Fitting a nanobody to the surface of EutS

A binder for this site on EutS, an ethanolamine utilization microcompartment protein from Gammaproteobacteria, faces a mixed chemical problem. The strands and a neighboring helix offer hydrophobic side chains, but charged groups lie among them, and covering a charge costs it the water it would otherwise hold.

The target sequence is: MAHLIAHPGEELAKKIGVPDAGAIGIMTLTPGETAMIAGDLALKAADVHIGFLDRFSGALVIYGSVGAVEEALSQTG

The starting nanobody is: QVQLVESGGGLVQAGGSLRLSCAASGSIFNILTVGWYRQAPGKQRELVATIILDIFLNYADSVKGRFTISRDNAKNTVYLQMNSLKPEDTAVYYCRHGIRRRGERPDYWGQGTQVTVSS

Folding the sequences together gives this model.
């Protein structure tokens, strides 16, 4: 599962601690430990930052500009 | 400081239903995931269902269509509706809140509630 949220609303941005993000990217990985590998790949693929990485749920949340998040999701997805 | 308390487990016949609840004893800020996990004897703890960023639902394949995770609008309570229960659902079920870390804050886990499904 991978999703891009462009121009996230104030409540979502505050929840992840990124008030100025152009976009948020969300992936869920199985097994959950794979989220760490996906996080590394995303950082290498585009100018994005990790907002949340959780090995128990397999959740990876990244943020950056819309274009950067699109590229990161494409290369890791 | 904050504790998660599961309730609603018990013994039920196959095909039956149970609703698990997870209540927090205080305020937890920056919650990014809420979810349920289970552990059967001799097995590793496994993901059952999660809500990510209050928007995205994720279920283990083994429970899709039978279990539903939800969250109370008043916050602090997460539910797992379990329908069409099977003996293989027998396990201790744990609630977890995953947070965005600001310093040395750990994940929050409940103590677990036993679910036993008899044939």
């Amino acid at each position: 599962m991978a999703h891009l949220i462009a121009h996230p609303g104030e409540e979502l941005a505050k929840k992840i601690g990124v008030p100025d993000a152009g976009a948020i990217g969300i992936m869920t990985l199985t097994p959950g430990e794979t989220a760490m590998i996906a996080g590394d790949l995303a950082l290498k693929a585009a100018d994005v930052h990790i907002g949340f990485l959780d090995r128990f749920s397999g959740a990876l949340v990244i943020y950056g500009s819309v274009g950067a998040v699109e590229e990161a999701l494409s290369q890791t997805g | 400081q904050v504790q998660l308390v599961e309730s609603g487990g018990g013994l039920v016949q196959a095909g039956g239903s149970l609703r698990l609840s997870c209540a927090a004893s205080g305020s937890i800020f920056n919650i990014l995931t809420v979810g349920w996990y289970r552990q059967a004897p001799g097995k590793q703890r496994e993901l059952v269902a999660t809500i990510i960023l209050d928007i995205f639902l994720n279920y283990a394949d083994s429970v899709k269509g039978r279990f539903t995770i939800s969250r109370d609008n008043a916050k602090n309570t997460v539910y797992l509706q379990m329908n069409s229960l099977k003996p293989e659902d027998t396990a201790v079920y744990y609630c977890r809140h995953g947070i965005r870390r600001r310093g040395e804050r750990p994940d929050y886990w409940g103590q677990g509630t036993q679910v036993t499904v008899s044939s």

All structures and outcomes here are computed predictions, with no experiment behind them. Residues are numbered sequentially along each chain, not by an antibody scheme.

We begin with T33→V in the binder's CDR1, where threonine rests against target F52. If you make this mutation, predicted binding goes up. Valine meets the same ring with a methyl in place of a hydroxyl, which probably suits a nonpolar neighbor better while preserving shape. V33 is carried forward.

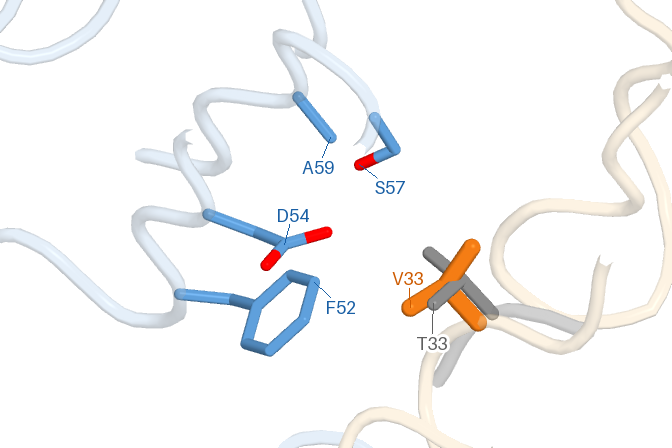
T33→V near target F52, D54, S57 and A59, with the old side chain gray, the new one orange and target residues blue. Dashes in these pictures mark polar contacts in a single prediction; the text goes by what most predictions agree on, which may be fewer bonds.

G98→L changes a CDR3 glycine that only grazes target F52. Benchmarked against the best design so far, this variant ranks higher for predicted binding. Leucine lies against target D54, binder L53 and R105 now reach target F52, and binder R100 hydrogen-bonds to the backbone of target K14. Filling a gap may help the surrounding loops settle. L98 is kept.

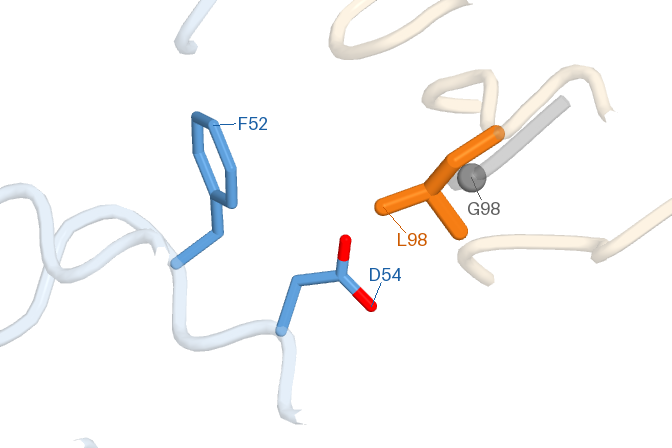
G98→L beside target F52 and D54.

L53→E and I55→F come together in CDR2. Binder L53 sits among target L12, K15, I16, I26 and F52, while binder I55 touches target L12. When the pair is introduced, predicted binding declines sharply, and the model cannot place the nanobody reliably. A carboxylate in such greasy surroundings is a plausible cause, though the larger ring could also contribute. Neither is kept.

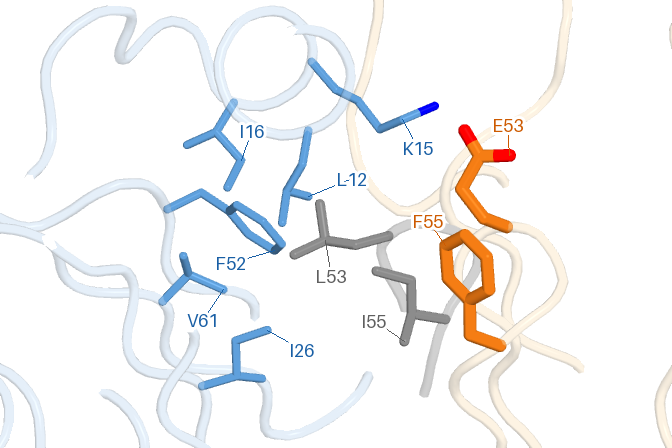
L53→E and I55→F laid onto the earlier design's pose, near target L12, I16, I26 and F52.

F56→L replaces a CDR2 ring that contacts target H3, I5 and I26. The model expects binding to hold. Leucine touches target M1, I26 and M27, and binder N30, L53 and I55 pick up target K15, V61 and I5, respectively. The ring appears dispensable, but without a gain the mutation is not adopted.

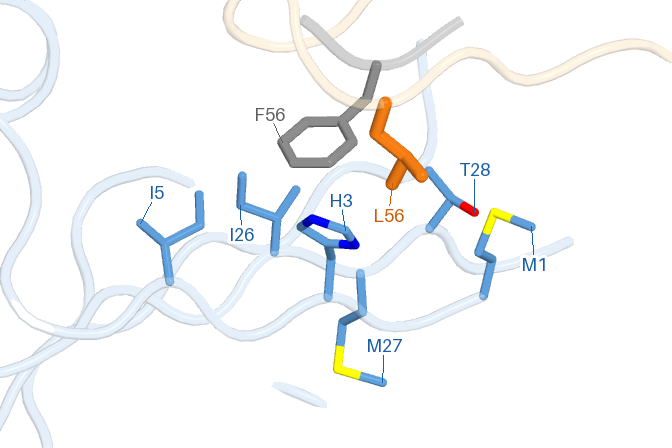
Binder F56→L among target M1, H3, I5, I26 and M27.

One variant pairs L32→A, at a CDR1 leucine touching target K15 and F52, with I55→W, at the isoleucine beside target L12. Its predicted affinity is greatly decreased, and no dependable binding arrangement emerges. Alanine may leave a hollow or tryptophan may crowd its neighbors, and the two effects cannot be separated. Both are dropped.

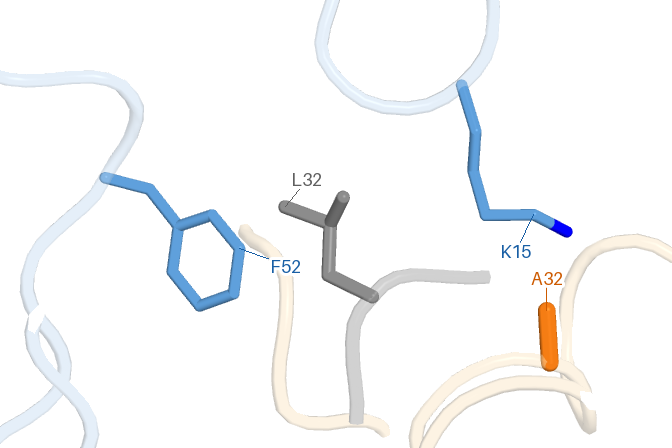
L32→A laid onto the earlier design's pose, with target K15 and F52.

R96→K and L98→F both alter CDR3. Binder R96 forms a salt bridge with target D54 and leans on target F56, while binder L98 touches that same aspartate. Against the best design so far, the prediction is much weaker binding, with the nanobody's position uncertain. Lysine keeps the charge but lacks arginine's reach and flat hydrogen-bonding group, which may matter, as may the added bulk next to it. The pair is discarded.

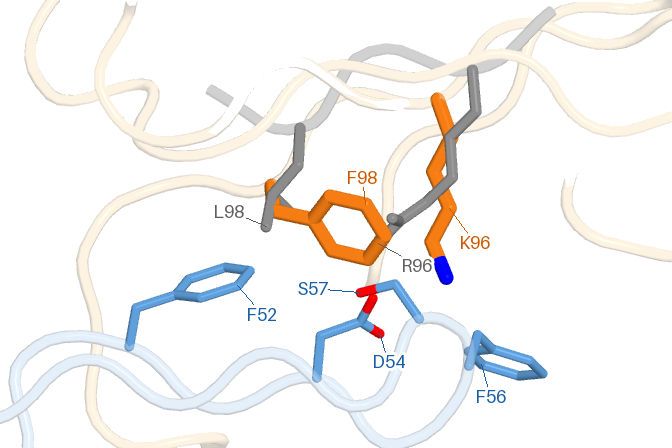
R96→K and L98→F near target F52, D54, F56 and S57.

L32→V shortens the binder leucine that meets target K15 and F52. If you make this mutation, predicted binding goes down. Valine retains both partners, and binder I31 even gains a backbone hydrogen bond to target K15, so the contacts do not explain the loss. L32 stays.

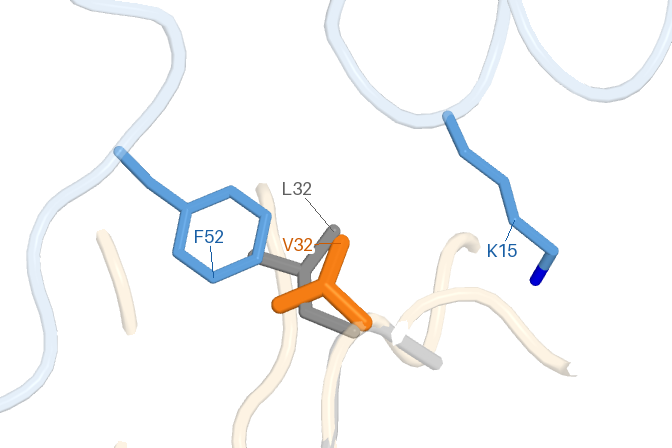
L32→V beside target K15 and F52.

L98→F now comes alone, at the binder leucine lying against target D54. It ranks about equally with the best design so far for predicted binding. Phenylalanine touches target F52 as well as D54, so there seems to be room for a ring. This casts suspicion on R96→K, or on the combination, in the earlier pair. L98 remains.

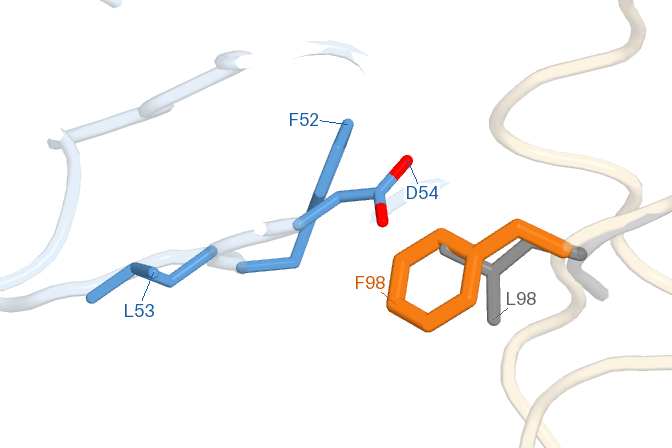
L98→F with target F52, L53 and D54.

R96→Y replaces the binder arginine that pairs with target D54 and contacts target F56. When it is introduced, modelled binding declines. Tyrosine touches both residues and hydrogen-bonds to the aspartate, binder Y37 gains a hydrogen bond to the backbone of target S57, and binder L98 reaches target F52. These additions apparently cannot repay the lost salt bridge, and arginine is retained.

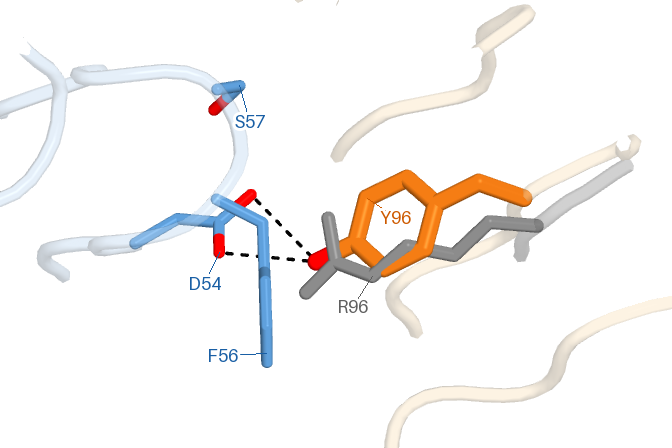
R96→Y near target D54, F56 and S57.

I31→V trims a CDR1 residue that just brushes target K15. The model expects binding to hold. Valine is equally peripheral, so the missing carbon probably did little at the interface. The design keeps I31.

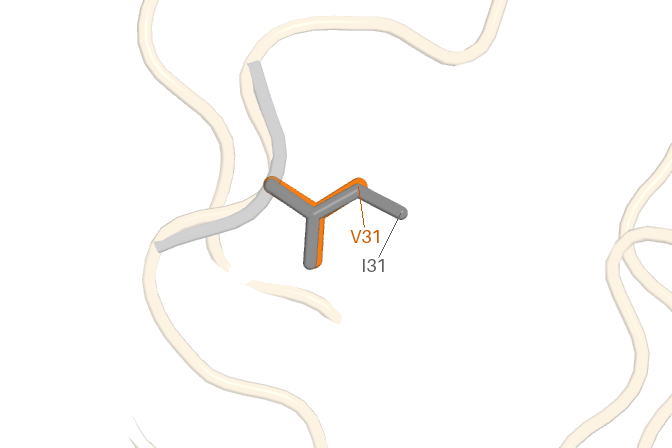
I31→V, with no target residue close enough to be drawn.

V33→T restores the binder's original threonine beside target F52, while R96→I removes the arginine engaging target D54 and F56. This variant's computed affinity is far below that of the best design so far, and its placement is unreliable. Threonine has already proved less favorable, and isoleucine cannot form a salt bridge, so both may contribute. Neither is carried forward.

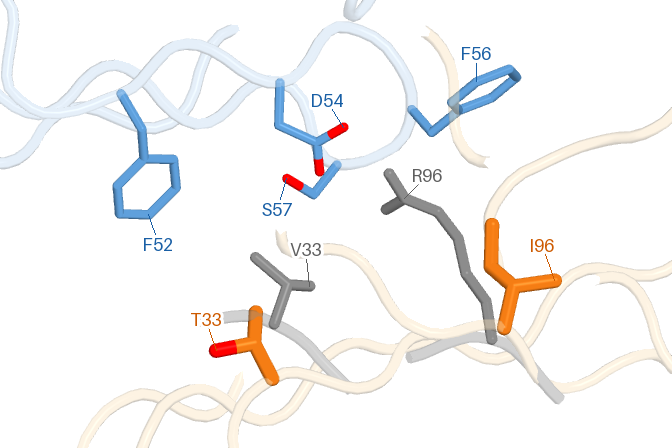
V33→T and R96→I laid onto the earlier design's pose, near target F52, D54 and F56.

F29→S in CDR1 and R102→G in CDR3 change residues with no consistent hold on the target. Predicted binding is roughly equivalent. Neither replacement finds a steady partner, although binder L98 gains contact with target F52. Both positions seem to lie outside the working interface, and the design is left as it is.

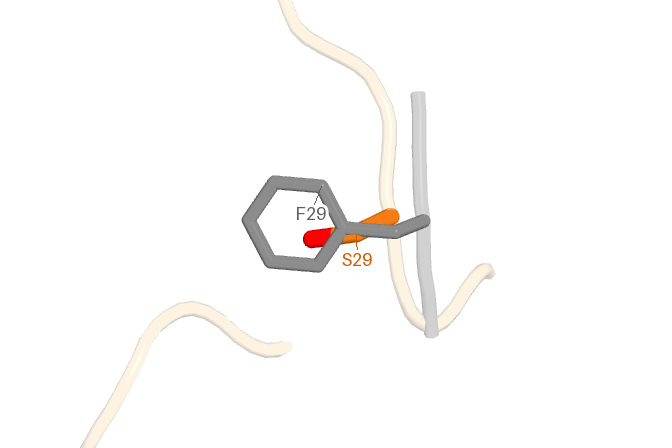
F29→S, with no target residue near enough to show.

N30→Y enlarges a CDR1 residue that skims target K14 and K15. If you make this mutation, predicted binding stays about where it is. Tyrosine lies against both lysines, and binder L98 reaches target F52. Extra contact need not help, perhaps because flexible lysines offer little firm surface. N30 stays.

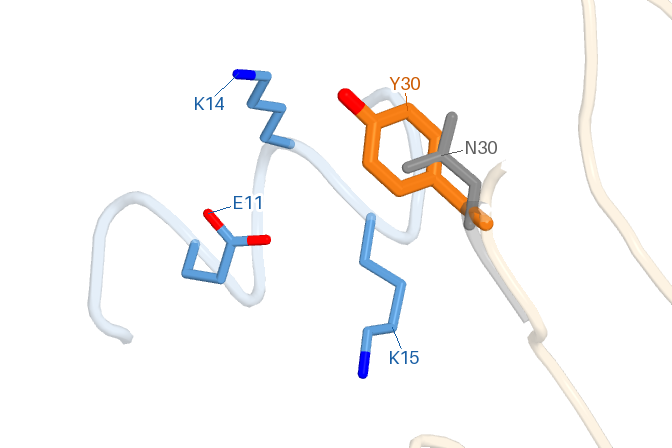
N30→Y beside target E11, K14 and K15.

I52→M changes the CDR2 isoleucine that rests on target A59. The variant ranks far below the best design so far for predicted binding, and the model finds no convincing way to seat it. Methionine is also hydrophobic, so the likely issue is shape, with a long, flexible chain replacing a compact, branched one. I52 is retained.

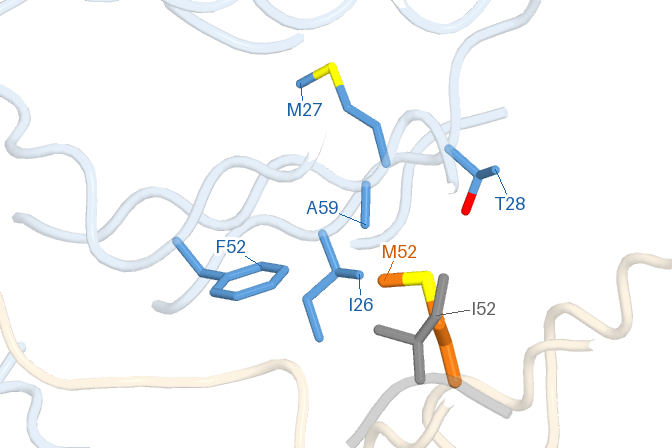
I52→M near target I26, T28, F52 and A59.

F56→S removes the binder ring touching target H3, I5 and I26, and R102→G removes a side chain with no steady partner. When both are introduced, predicted binding improves. Serine only grazes target H3, I26 and T28, and the glycine stays disengaged, but binder N30, T50 and L53 gain contacts with target K15, S57 and V61, respectively. A smaller residue at 56 may let CDR2 seat better. R102→G was earlier part of a neutral pair, which points toward serine, but neither is tested alone. Both are carried forward.

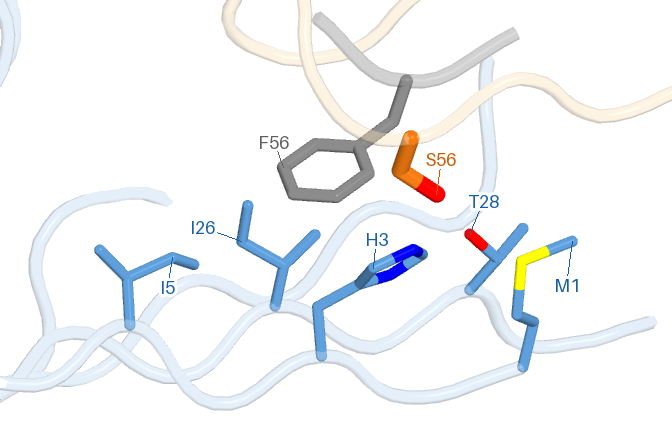
Binder F56→S among target M1, H3, I5, I26 and T28.

I52→L swaps in an isomer of the binder isoleucine, which now contacts target I26 and A59. The model expects binding to fall. Leucine keeps these partners and adds target F52, but binder V33 loses that ring, and binder L53 loses target L12 and V61. Moving the branch point seems to displace the neighbors, again suggesting a strict shape requirement. I52 stays.

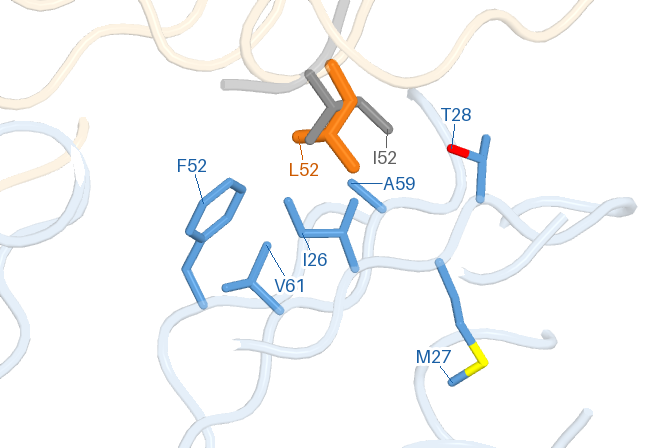
I52→L near target I26, F52, A59 and V61.

I55→V shortens a binder residue now touching target H3, I5, L12 and I26, while S56→E replaces the serine that brushes target H3, I26 and T28. The variant's predicted affinity is decreased. Glutamate touches target M1 and I26 and hydrogen-bonds to H3, but valine misses target L12. Binder N58 also loses its hydrogen bond to target T28, and binder R71 approaches the like charge of target K15. Either mutation could be responsible, and neither is kept.

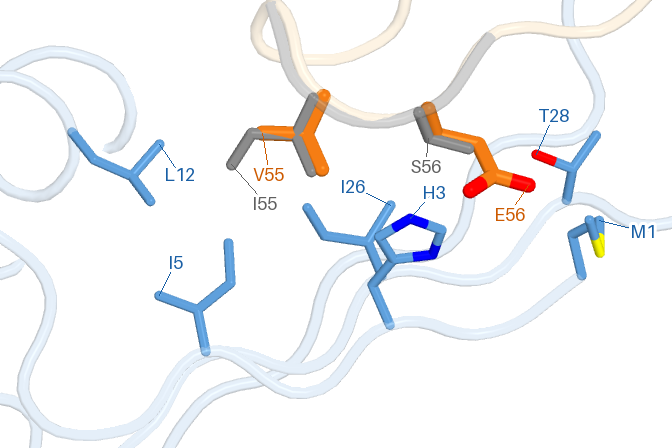
I55→V and S56→E with target M1, H3, I5, L12, I26 and T28.

N30→Y changes the binder asparagine now resting on target K15, and L53→F enlarges the leucine nestled among target L12, I16, I26, F52 and V61. Against the best design so far, binding is predicted to be much weaker. Tyrosine still meets target K15, joined by binder F29, but binder D54 loses its salt bridge to that lysine. Binder F53 and I55 both miss target L12. Since N30→Y alone was neutral in an earlier design, an oversized ring at 53 is the likelier cause. Both are dropped.

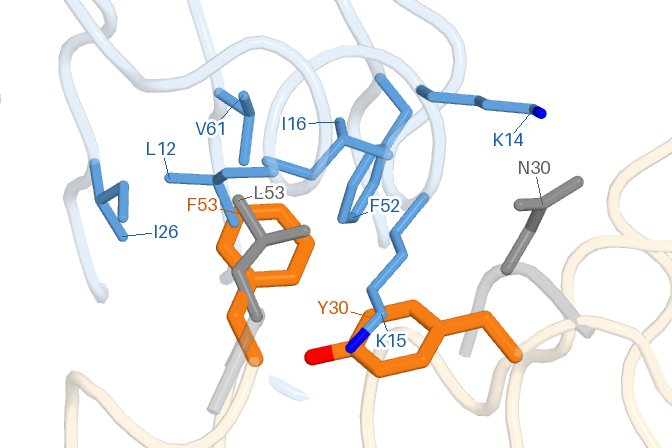
N30→Y and L53→F near target L12, K15, I16, I26, F52 and V61.

D54→E lengthens the binder aspartate paired with target K15, and S56→G strips the serine lightly touching target H3, I26 and T28. If you make both mutations, predicted binding goes down. The salt bridge survives and glycine grazes target H3. Binder N58 trades its hydrogen bond with target T28 for one to the backbone of target S57, and binder R105 gains one to the backbone of target G51, but binder L53 and I55 lose target L12. A longer acid or a looser backbone might shift CDR2. Neither mutation is adopted.

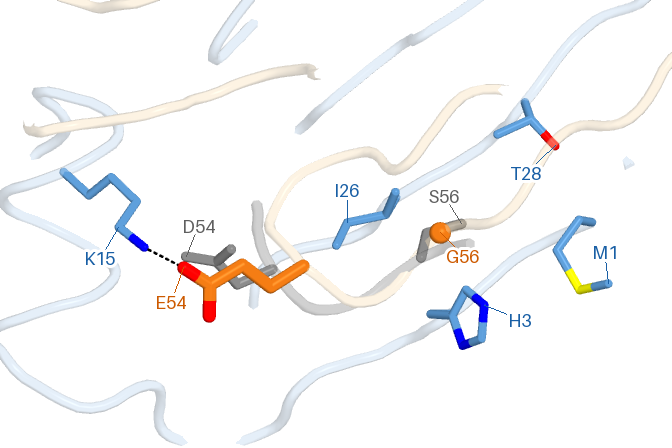
Binder D54→E and S56→G near target H3, K15, I26 and T28.

The best design overall carries T33→V, F56→S, G98→L and R102→G. It ranks far above the start for predicted binding, and its interface is modelled with confidence.

Its sequence is: QVQLVESGGGLVQAGGSLRLSCAASGSIFNILVVGWYRQAPGKQRELVATIILDISLNYADSVKGRFTISRDNAKNTVYLQMNSLKPEDTAVYYCRHLIRRGGERPDYWGQGTQVTVSS

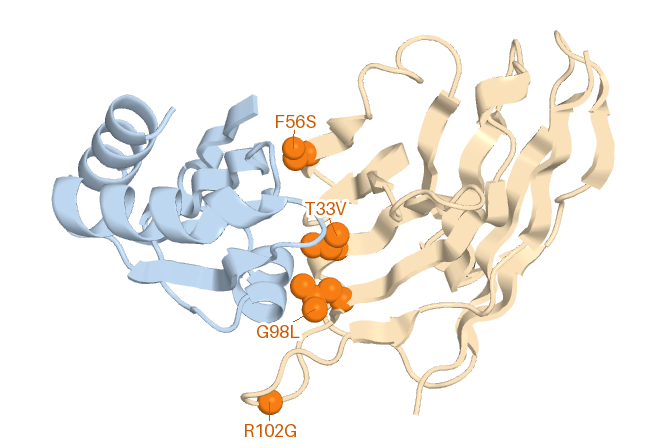
The final complex, with the target pale blue, the binder pale orange and side chains that differ from the start as orange spheres.

The predictions favor a closely fitted aliphatic core against this target. Binder L32 and V33 cover target F52, binder I52 fits against target I26 and A59, and binder L53 and I55 span the surface between the strands and the helix bearing target L12. Binder position 98 does better with a substantial hydrophobic side chain than with glycine, and leucine and phenylalanine serve about equally.

Around that core, the favored design pairs binder R96 with target D54 and binder D54 with target K15. Binder Y37 and W109 contact target F56, while binder N58, R100 and R105 supply hydrogen bonds. Serine suits binder position 56, at least alongside G102, and positions 29, 30, 31 and 102 appear comparatively tolerant.

The predictions argue against replacing binder R96, reshaping I52 or shortening L32. Less directly, since the evidence comes from paired mutations, they discourage charge or added bulk at binder position 53 and changes of size at 55. On this surface, a mutation that adds contacts of its own can still lower predicted binding, so check what its neighbors lose.